# Minibinder variants against a DUF2155 domain-containing protein

The target is a DUF2155 domain-containing protein from Alphaproteobacteria.

Target sequence: MVFRNKYLQFILIFFSFFEANSKEIECQGAKIRIINKITTEKNFFIMPLSQTLELDNAKVRILRCVKIETDGKDDEIAILNHQPTLKRDDEEFLGWIFKSSQYLNLPQNVMYDIRLEECLKEDPIFLKKD

Starting binder sequence: PPPLSPEYVRVAADLLRDLAASAGLTPEEPERFREQIAAKAGIVTEEELLALAAEVQREIQELFRARQ

The two are predicted to dock like this:
Amino acid sequence: MVFRNKYLQFILIFFSFFEANSKEIECQGAKIRIINKITTEKNFFIMPLSQTLELDNAKVRILRCVKIETDGKDDEIAILNHQPTLKRDDEEFLGWIFKSSQYLNLPQNVMYDIRLEECLKEDPIFLKKD
Amino acid sequence: PPPLSPEYVRVAADLLRDLAASAGLTPEEPERFREQIAAKAGIVTEEELLALAAEVQREIQELFRARQ
């Protein structure tokens, strides 16, 4: 007589649900992609946390950058500050940047499209010195 | 769409608290924002989380505007 595993299949679904793995990596830096909206020039910047990147019309800081691996969704989330330095209608931005949905929460900058490319696990300054 | 994992929502809530604290809100306000997101752990979808995040971020931006 072969045991039917209908109930075993149900139990395995429960264990899979309880065995959902989440890995949260607090990163020490970020790679930022900046696209000039007029020239389409694309530049990448490696930023330690709390280092200020100075653009000609704004200052940018990454306060936190976290890698998340969960069931069904991996993401990288940053807290980004964008402070305009020229008089204009642009507002100071302090907000979340989600790599998976960056277009929803981007700072307004007339010259630049600012995107999170990657959270960097280790402090880039120490990586360069090593 | 399926709900986000509780761990994803918990991380998002902690980041929201840090975001609100970075905006210079009193200690009660950052915790209030964190609690709003954390209360939805296990039942919120990505679209719902992003909409809530955008709403909270709009409140922070208005606080910045009012302080200028």
């Amino acid at each position: 007589m072969v045991f039917r595993n209908k109930y075993l299949q149900f139990i395995l679904i429960f264990f899979s649900f309880f065995e959902a793995n989440s890995k949260e990596i607090e990163c020490q830096g970020a790679k930022i992609r900046i696209i000039n909206k007029i020239t389409t020039e694309k530049n990448f910047f490696i930023m330690p946390l709390s280092q200020t990147l100075e653009l000609d019309n704004a200052k940018v800081r990454i306060l936190r950058c976290v890698k998340i691996e969960t069931d069904g969704k991996d993401d990288e989330i940053a807290i980004l500050n964008h402070q305009p330095t020229l008089k204009r209608d642009d507002e100071e931005f302090l907000g979340w940047i989600f790599k998976s949905s960056q277009y929803l929460n981007l700072p307004q900058n007339v010259m630049y499209d600012i995107r999170l490319e990657e959270c960097l696990k280790e402090d880039p300054i120490f990586l360069k010195k090593d | 769409p399926p709900p986000l994992s509780p761990e994803y929502v918990r991380v998002a809530a902690d980041l929201l608290r840090d975001l609100a604290a970075s905006a210079g809100l009193t200690p009660e306000e950052p915790e209030r924002f964190r609690e709003q997101i954390a209360a939805k752990a296990g039942i919120v979808t990505e679209e719902e989380l992003l909409a809530l995040a955008a709403e909270v971020q709009r409140e922070i931006q208005e606080l910045f505007r009012a302080r200028q």

All structures and effects described here are computed, and none is confirmed by experiment.

## Helices 1 and 3 against the target's strands

Round 1 mutates the binder from L to V at position 19 and Q to Y at position 57. L19, in helix 1, rests against target I79, L94, G95 and W96, and Q57, in helix 3, against target G95. As a variant of the parent sequence, the double mutant is a weaker predicted binder. It has no reliable modelled placement, so neither mutation can be singled out, and both are dropped.

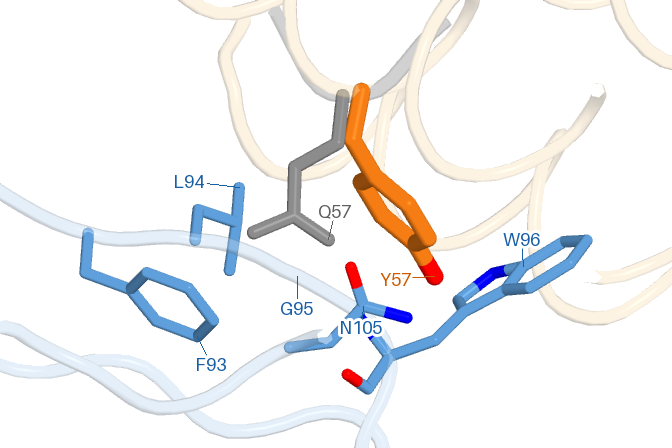
Q to Y at position 57, overlaid on the parent pose near target G95, W96 and N105, with the old side chain gray, the new one orange and target residues blue. Here and below, any dashes link polar atoms that lie close in one sampled model; the text goes by what most predictions agree on, which may be fewer bonds.

Round 2 changes R to M at position 65 in helix 3, where the arginine forms a salt bridge with target E91. Once methionine is in the sequence, affinity is expected to be about the same. M65 lies against target E92, and binder L4 gains contact with target K73, which may offset the lost charge pair. The parent keeps R65.

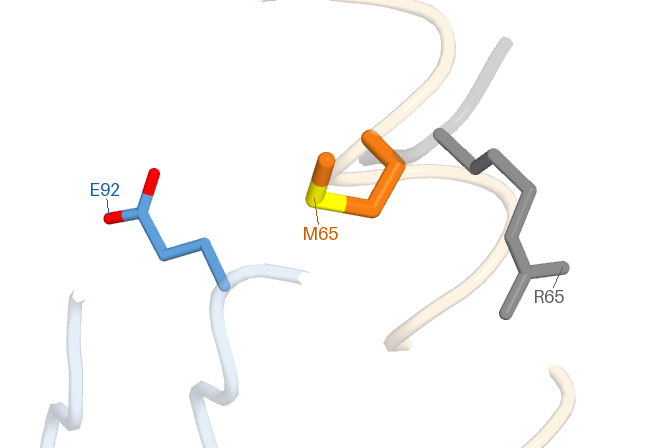
R to M at position 65 beside target E92, with the parent overlaid on the new pose.

Round 3 combines E to K at position 7 with Y to W at position 8, both in helix 1. E7 touches target S22, while Y8 sits among target I68, K73, D75 and I77 and hydrogen bonds to D75. The prediction for this pair is weakened binding relative to the parent sequence, which is retained. No dependable complex emerges. Tryptophan is bulkier and lacks tyrosine's hydroxyl, a possible cause, though the charge reversal may also contribute.

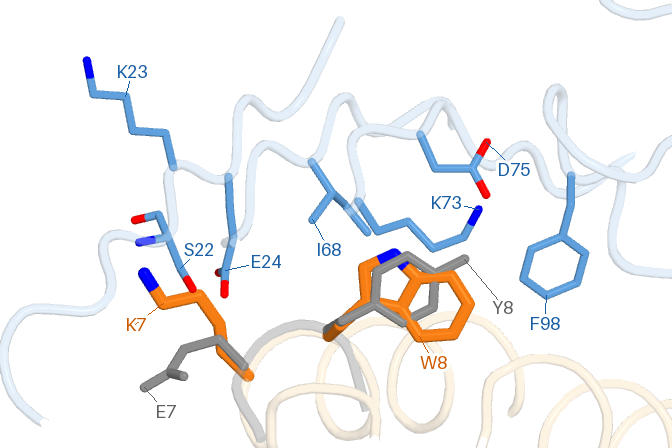
E to K at position 7 and Y to W at position 8, overlaid on the parent pose near target S22, I68, K73 and D75.

Round 4 makes A to V at position 12 in helix 1 and L to F at position 50 in helix 3. A12 only grazes target W96, and L50 contacts target F98, S101 and L104. When these mutations are introduced into the parent sequence, predicted binding improves greatly.

V12 now reaches target F98, and F50 meets target K73, F98, S101 and Y103. Binder L15 gains packing and a backbone hydrogen bond with target W96, and binder S5 bonds to the backbone of target D71, while binder L19, A53 and Q61 give up some contacts. The larger hydrophobic side chains probably enclose target F98 better from both helices, although their shares cannot be separated. This variant becomes the parent sequence.

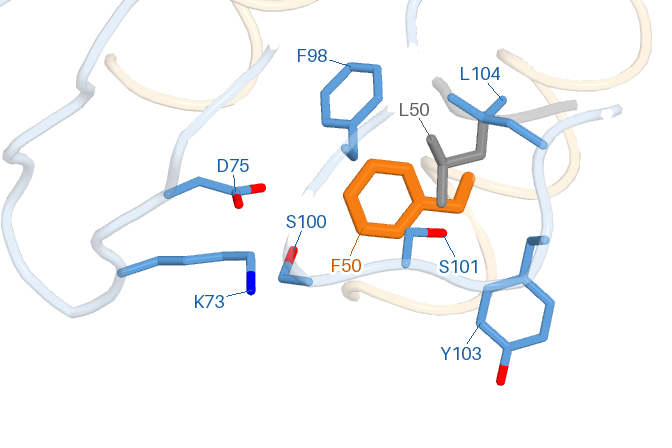
L to F at position 50, with target K73, F98, S101, Y103 and L104.

## The polar patch at target K73 and D75, and the neighboring strands

Round 5 changes Y to D at position 8 and Q to S at position 57. In the new parent, Y8 contacts target T70, K73 and D75, still hydrogen bonding to D75. Q57 touches target G95 and bonds to the backbone of target W96 and N105. This variant is a far weaker predicted binder, has no reliable pose and is dropped. Aspartate may be repelled by target D75, and serine is probably too short for glutamine's hydrogen bonds.

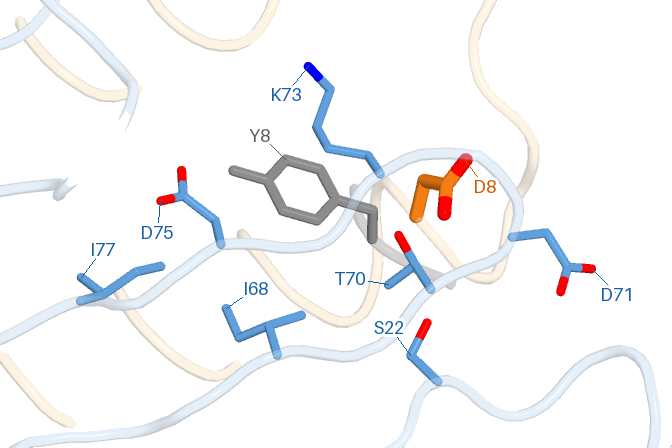
Y to D at position 8, with target T70, K73 and D75.

Round 6 pairs Y to W at position 8 with E to L at position 46 in helix 3. Both old residues engage target K73, Y8 by packing and E46 through a salt bridge. Once both mutations are in the sequence, affinity is expected to be much lower, so neither is kept. The binder's placement is uncertain, but the new side chains plausibly forfeit both the salt bridge and the hydroxyl bond to target D75.

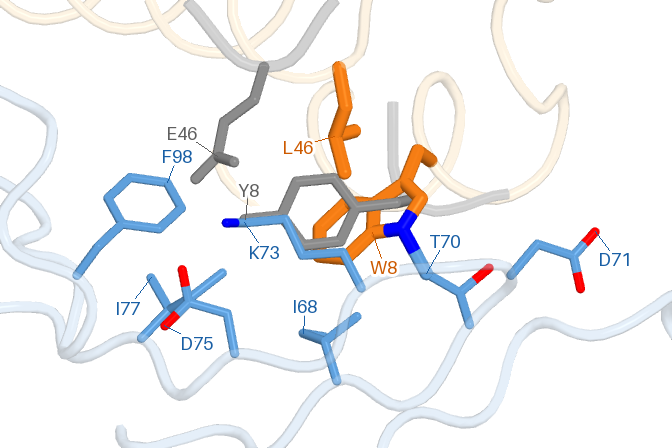
Y to W at position 8 and E to L at position 46, with target I68, T70, K73 and D75.

Round 7 shortens E to D at position 7, where glutamate touches target S22 and T70. The prediction is essentially unchanged binding, and the parent keeps E7. D7 retains only the contact with target T70, while binder Q57 adds packing against target W96. Reaching target S22 therefore appears to matter little.

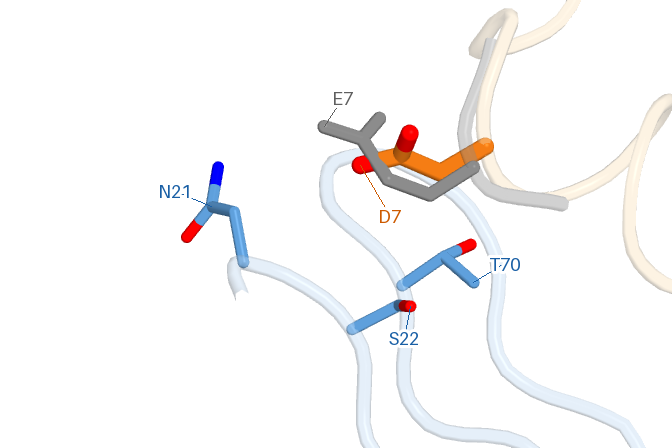
E to D at position 7, with target N21, S22 and T70.

Round 8 makes L to E at position 4, in the loop before helix 1, and L to V at position 19. L4 brushes target K73, and L19 covers target L94, G95 and W96. When the pair enters the parent sequence, predicted binding declines. E4 forms no salt bridge with target K73, and V19 trades target L94 for I79. Hydrogen bonds from binder S5, L15 and R65 disappear. The shorter, β-branched valine may seat the helix less well, though its effect is not isolated. Both mutations are dropped.

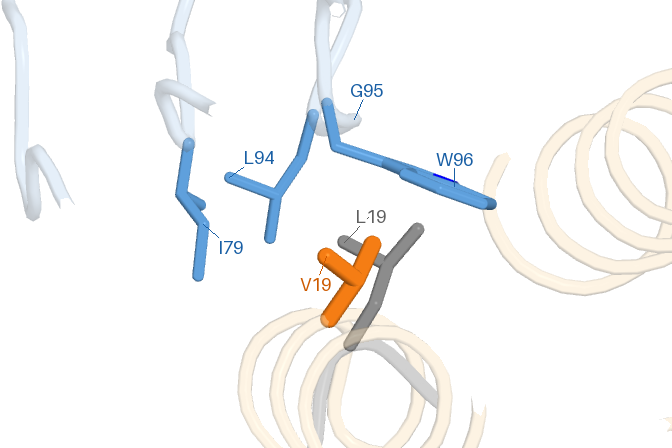
L to V at position 19, with target I79, L94, G95 and W96.

Round 9 changes L to P at position 15 in helix 1 and F to D at position 64 in helix 3. L15 lies against target I77 and W96, with its backbone bonded to W96, and F64 rests on target E92 and L94. As a variant of the parent sequence, this is a much weaker predicted binder and is set aside. No trustworthy pose is available, but proline likely distorts the helix, and aspartate would replace a packing ring with a negative charge near target E92.

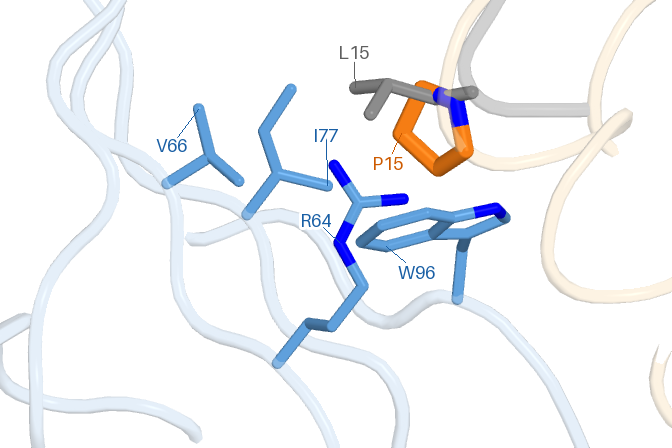
L to P at position 15, overlaid on the parent pose near target R64, V66, I77 and W96.

Round 10 changes only Y to N at position 8, removing the ring that lies against target T70, K73 and D75. With asparagine in the sequence, affinity is expected to be far lower, and the complex is no longer modelled with confidence. The loss belongs to this position alone, suggesting that a small polar side chain cannot match tyrosine's combination of packing and a hydrogen bond to target D75. Y8 stays.

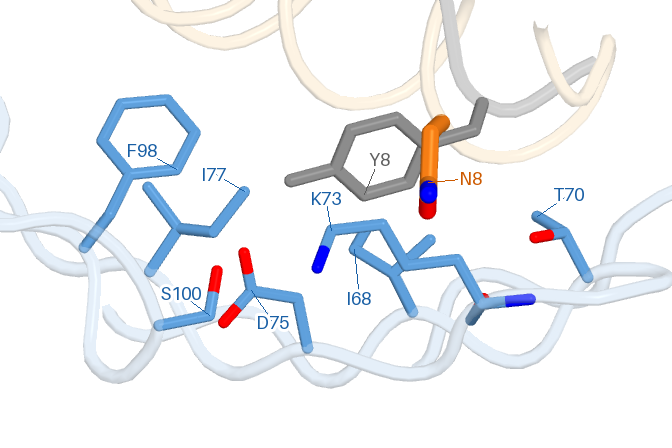
Y to N at position 8, overlaid on the parent pose near target I68, T70, K73 and D75.

## The hydrophobic face around target L94, W96 and F98

Round 11 combines L to P at position 15 with F to Y at position 50. L15 contacts target I77 and W96, and F50 contacts target K73, F98, S101 and Y103. The prediction is weakened binding, and the parent sequence stands. P15 merely skims target I79, while Y50 keeps target F98 and S101 but exchanges K73 and Y103 for L104. New contacts from binder V12, D14 and D18 do not compensate. Proline's poor fit in a helix is a likely cause, although the added hydroxyl may also play a part.

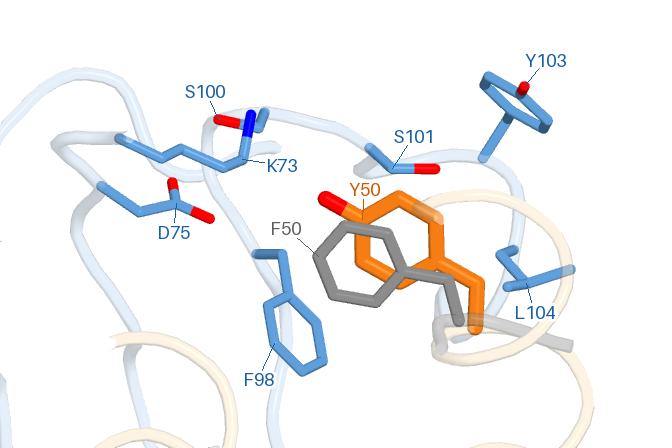
F to Y at position 50, with target K73, F98, S101, Y103 and L104.

Round 12 makes D to Q at position 18 and L to D at position 19 in helix 1. D18 forms a salt bridge with target R64, and L19 covers target L94, G95 and W96. When both mutations are introduced, predicted binding declines. Q18 hydrogen bonds to target R64, while D19 takes over the salt bridge, touches target I79 and bonds to target W96. Binder L15 loses target I77 and its hydrogen bond to W96. The new polar contacts probably do not repay the cost of placing a charge on a hydrophobic surface. Neither mutation is kept.

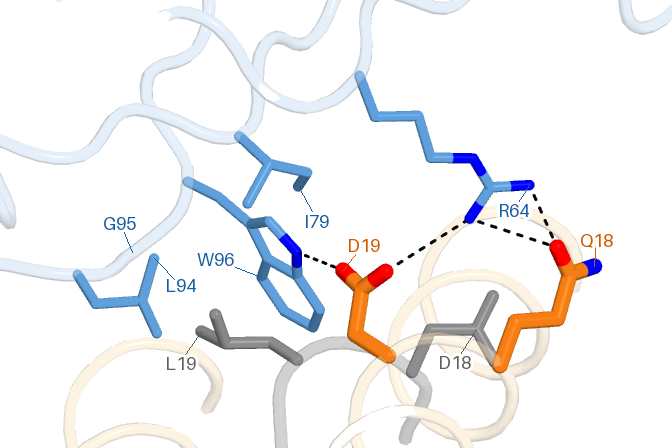
D to Q at position 18 and L to D at position 19, with target R64, I79, L94 and W96.

Round 13 changes A to M at position 23, late in helix 1, where alanine scarcely reaches target L94. The mutant is a weaker predicted binder than the parent sequence, which keeps A23. M23 does settle against target L94, but binder F64 loses target E92 and L94, and binder Q57 loses its bond to target N105. Methionine seems to compete with F64 for the same surface.

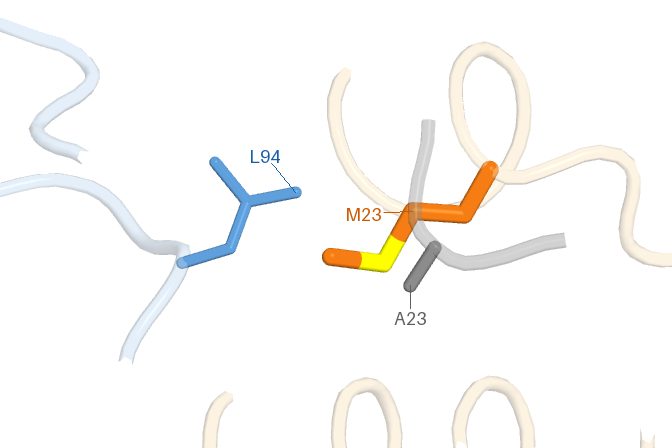
A to M at position 23, with target L94.

Round 14 makes L to F at position 15 and F to L at position 50. L15 sits on target I77 and W96, and F50 spans target K73, F98, S101 and Y103. Once this swap is in the sequence, affinity is expected to be much lower. F15 keeps leucine's contacts and adds target V66 and I68, whereas L50 touches only target S101. Together with round 4, this suggests that the ring near target F98 matters, though neither round changes position 50 alone. The swap is dropped.

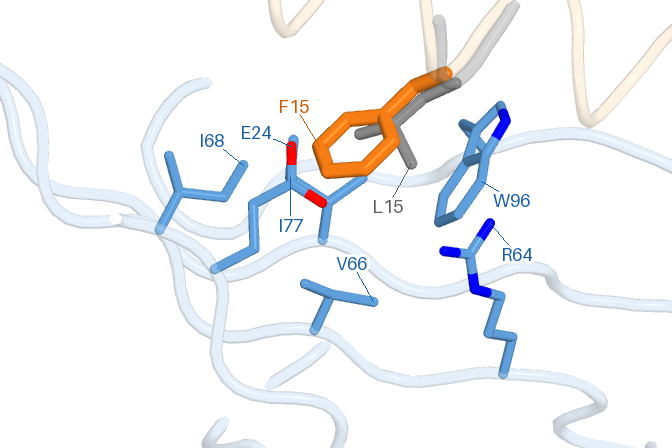
L to F at position 15, with target V66, I68, I77 and W96.

Round 15 changes Q to T at position 61 and F to Y at position 64 in helix 3. Q61 contacts target F93 and L94 and bonds to the L94 backbone, while F64 contacts target E92 and L94. The prediction is weakened binding relative to the parent sequence, which is retained. T61 preserves the hydrogen bond without the packing, and Y64 touches only target L94. Looser coverage of this stretch of the target may explain the decline.

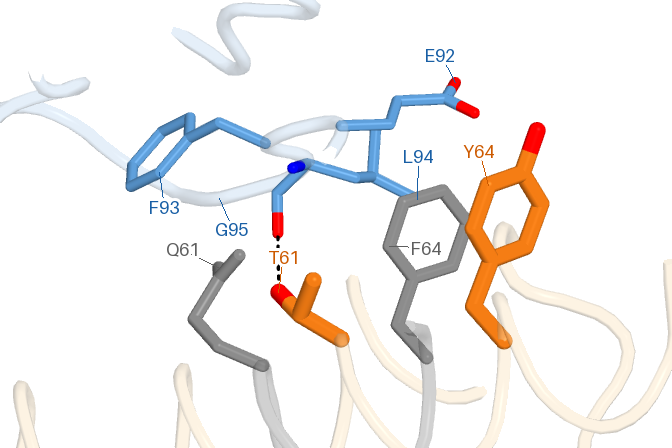
Q to T at position 61 and F to Y at position 64, with target E92, F93 and L94.

## The charged rim and the center of the interface

Round 16 makes V to I at position 11 and S to R at position 22 in helix 1. V11 contacts target E24 and I68, and the binder's S22 makes only glancing contact with target L94. When these mutations are introduced, predicted binding improves. I11 extends to target K23 as well, and R22 lies against target I79, despite approaching the like charge of target R64. Added packing from either longer side chain may outweigh that repulsion and the lost bond between binder S5 and target D71. Both mutations join the parent sequence.

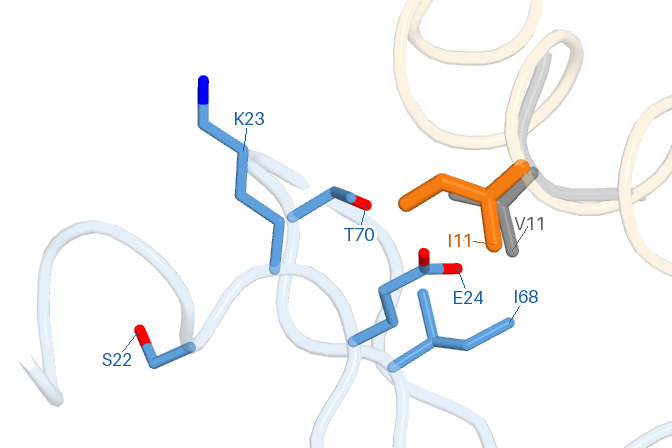
V to I at position 11, with target K23, E24 and I68.

Round 17 changes E to R at position 46, reversing the charge that pairs with target K73. As a variant of the parent sequence, this is a weaker predicted binder. R46 hydrogen bonds to target S100, but the salt bridge is gone and binder Y8 no longer contacts target K73. The glutamate may help hold that lysine against the tyrosine, and it is retained.

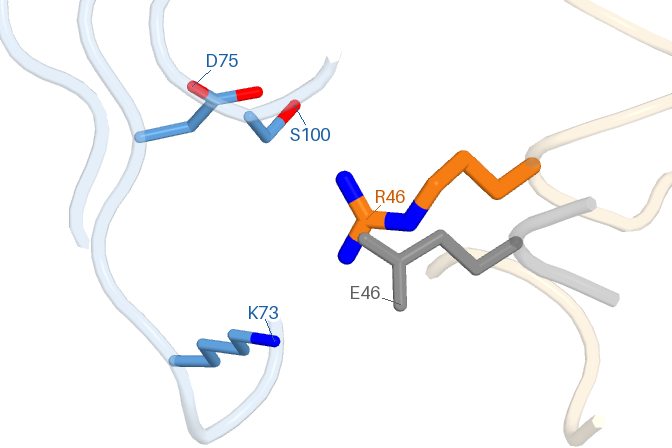
E to R at position 46, with target K73, D75 and S100.

Round 18 changes L to A at position 16 in helix 1, where leucine has only marginal contact with target W96. Once alanine is in the sequence, affinity is expected to be higher. Binder A16 and V12 both now sit against target W96, while binder L15 reaches target R64 and binder D18 reaches target I79. Binder R22 is no longer close to the charge of target R64, although L15 loses its backbone hydrogen bond and binder Q61 its packing on target L94. The small side chain probably lets the helix settle more closely around the tryptophan. The mutation is carried forward.

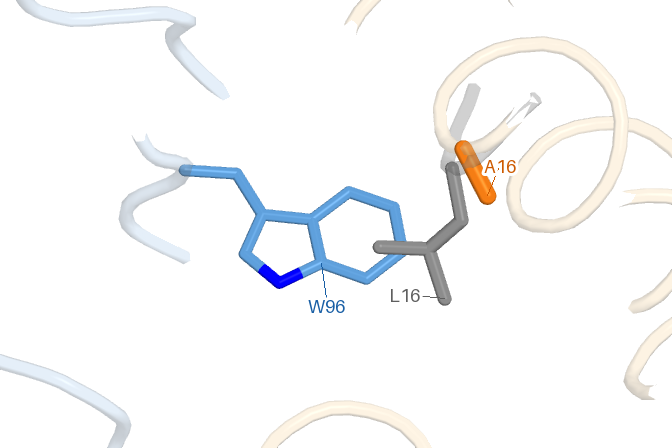
L to A at position 16, with target W96.

Round 19 changes R to E at position 65, where arginine lies against target E91 and forms a salt bridge with it. The prediction is roughly unchanged binding, and R65 stays. E65 still touches target E91 despite their like charges. As in round 2, the salt bridge seems dispensable, perhaps because water screens charges at this edge.

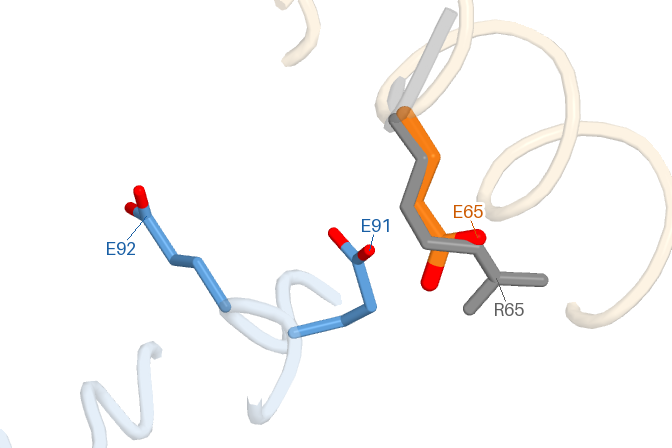
R to E at position 65, with target E91 and E92.

## The interface as a whole

The highest-ranked variant is that of round 18, with a confidently modelled interface and far better predicted binding than the start. It carries V to I at position 11, A to V at position 12, L to A at position 16, S to R at position 22 and L to F at position 50.

Final binder sequence: PPPLSPEYVRIVADLARDLAARAGLTPEEPERFREQIAAKAGIVTEEELFALAAEVQREIQELFRARQ

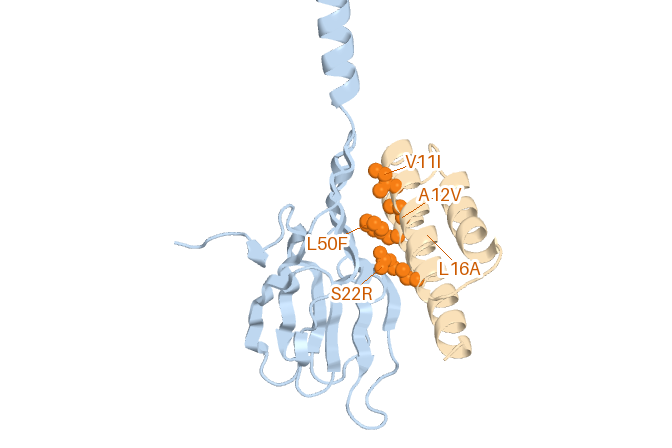
The final complex, with the target pale blue, the binder pale orange and side chains that differ from the start shown as orange spheres.

The predictions favor a closely fitted hydrophobic surface over target W96, F98, I77 and I79. The binder supplies it with valine at position 12, leucines at 15 and 19, a small alanine at 16 and phenylalanine at 50. Among these, only the preference at position 16 is tested alone. Isoleucine at 11 and arginine at 22, favored as a pair, extend the packing along helix 1.

At target K73 and D75, the predictions favor tyrosine at binder position 8 and glutamate at 46. Along target E92 to W96, they favor glutamines at binder positions 57 and 61, which hydrogen bond to the backbone, and phenylalanine at 64, although that evidence comes from paired mutations. Binder positions 7 and 65 tolerate the single changes tried.

The predictions disfavor replacing binder Y8, placing arginine at position 46 and enlarging position 23 to methionine. Paired mutations also argue against proline at position 15, valine or aspartate at 19, and losing the aromatic ring at 50.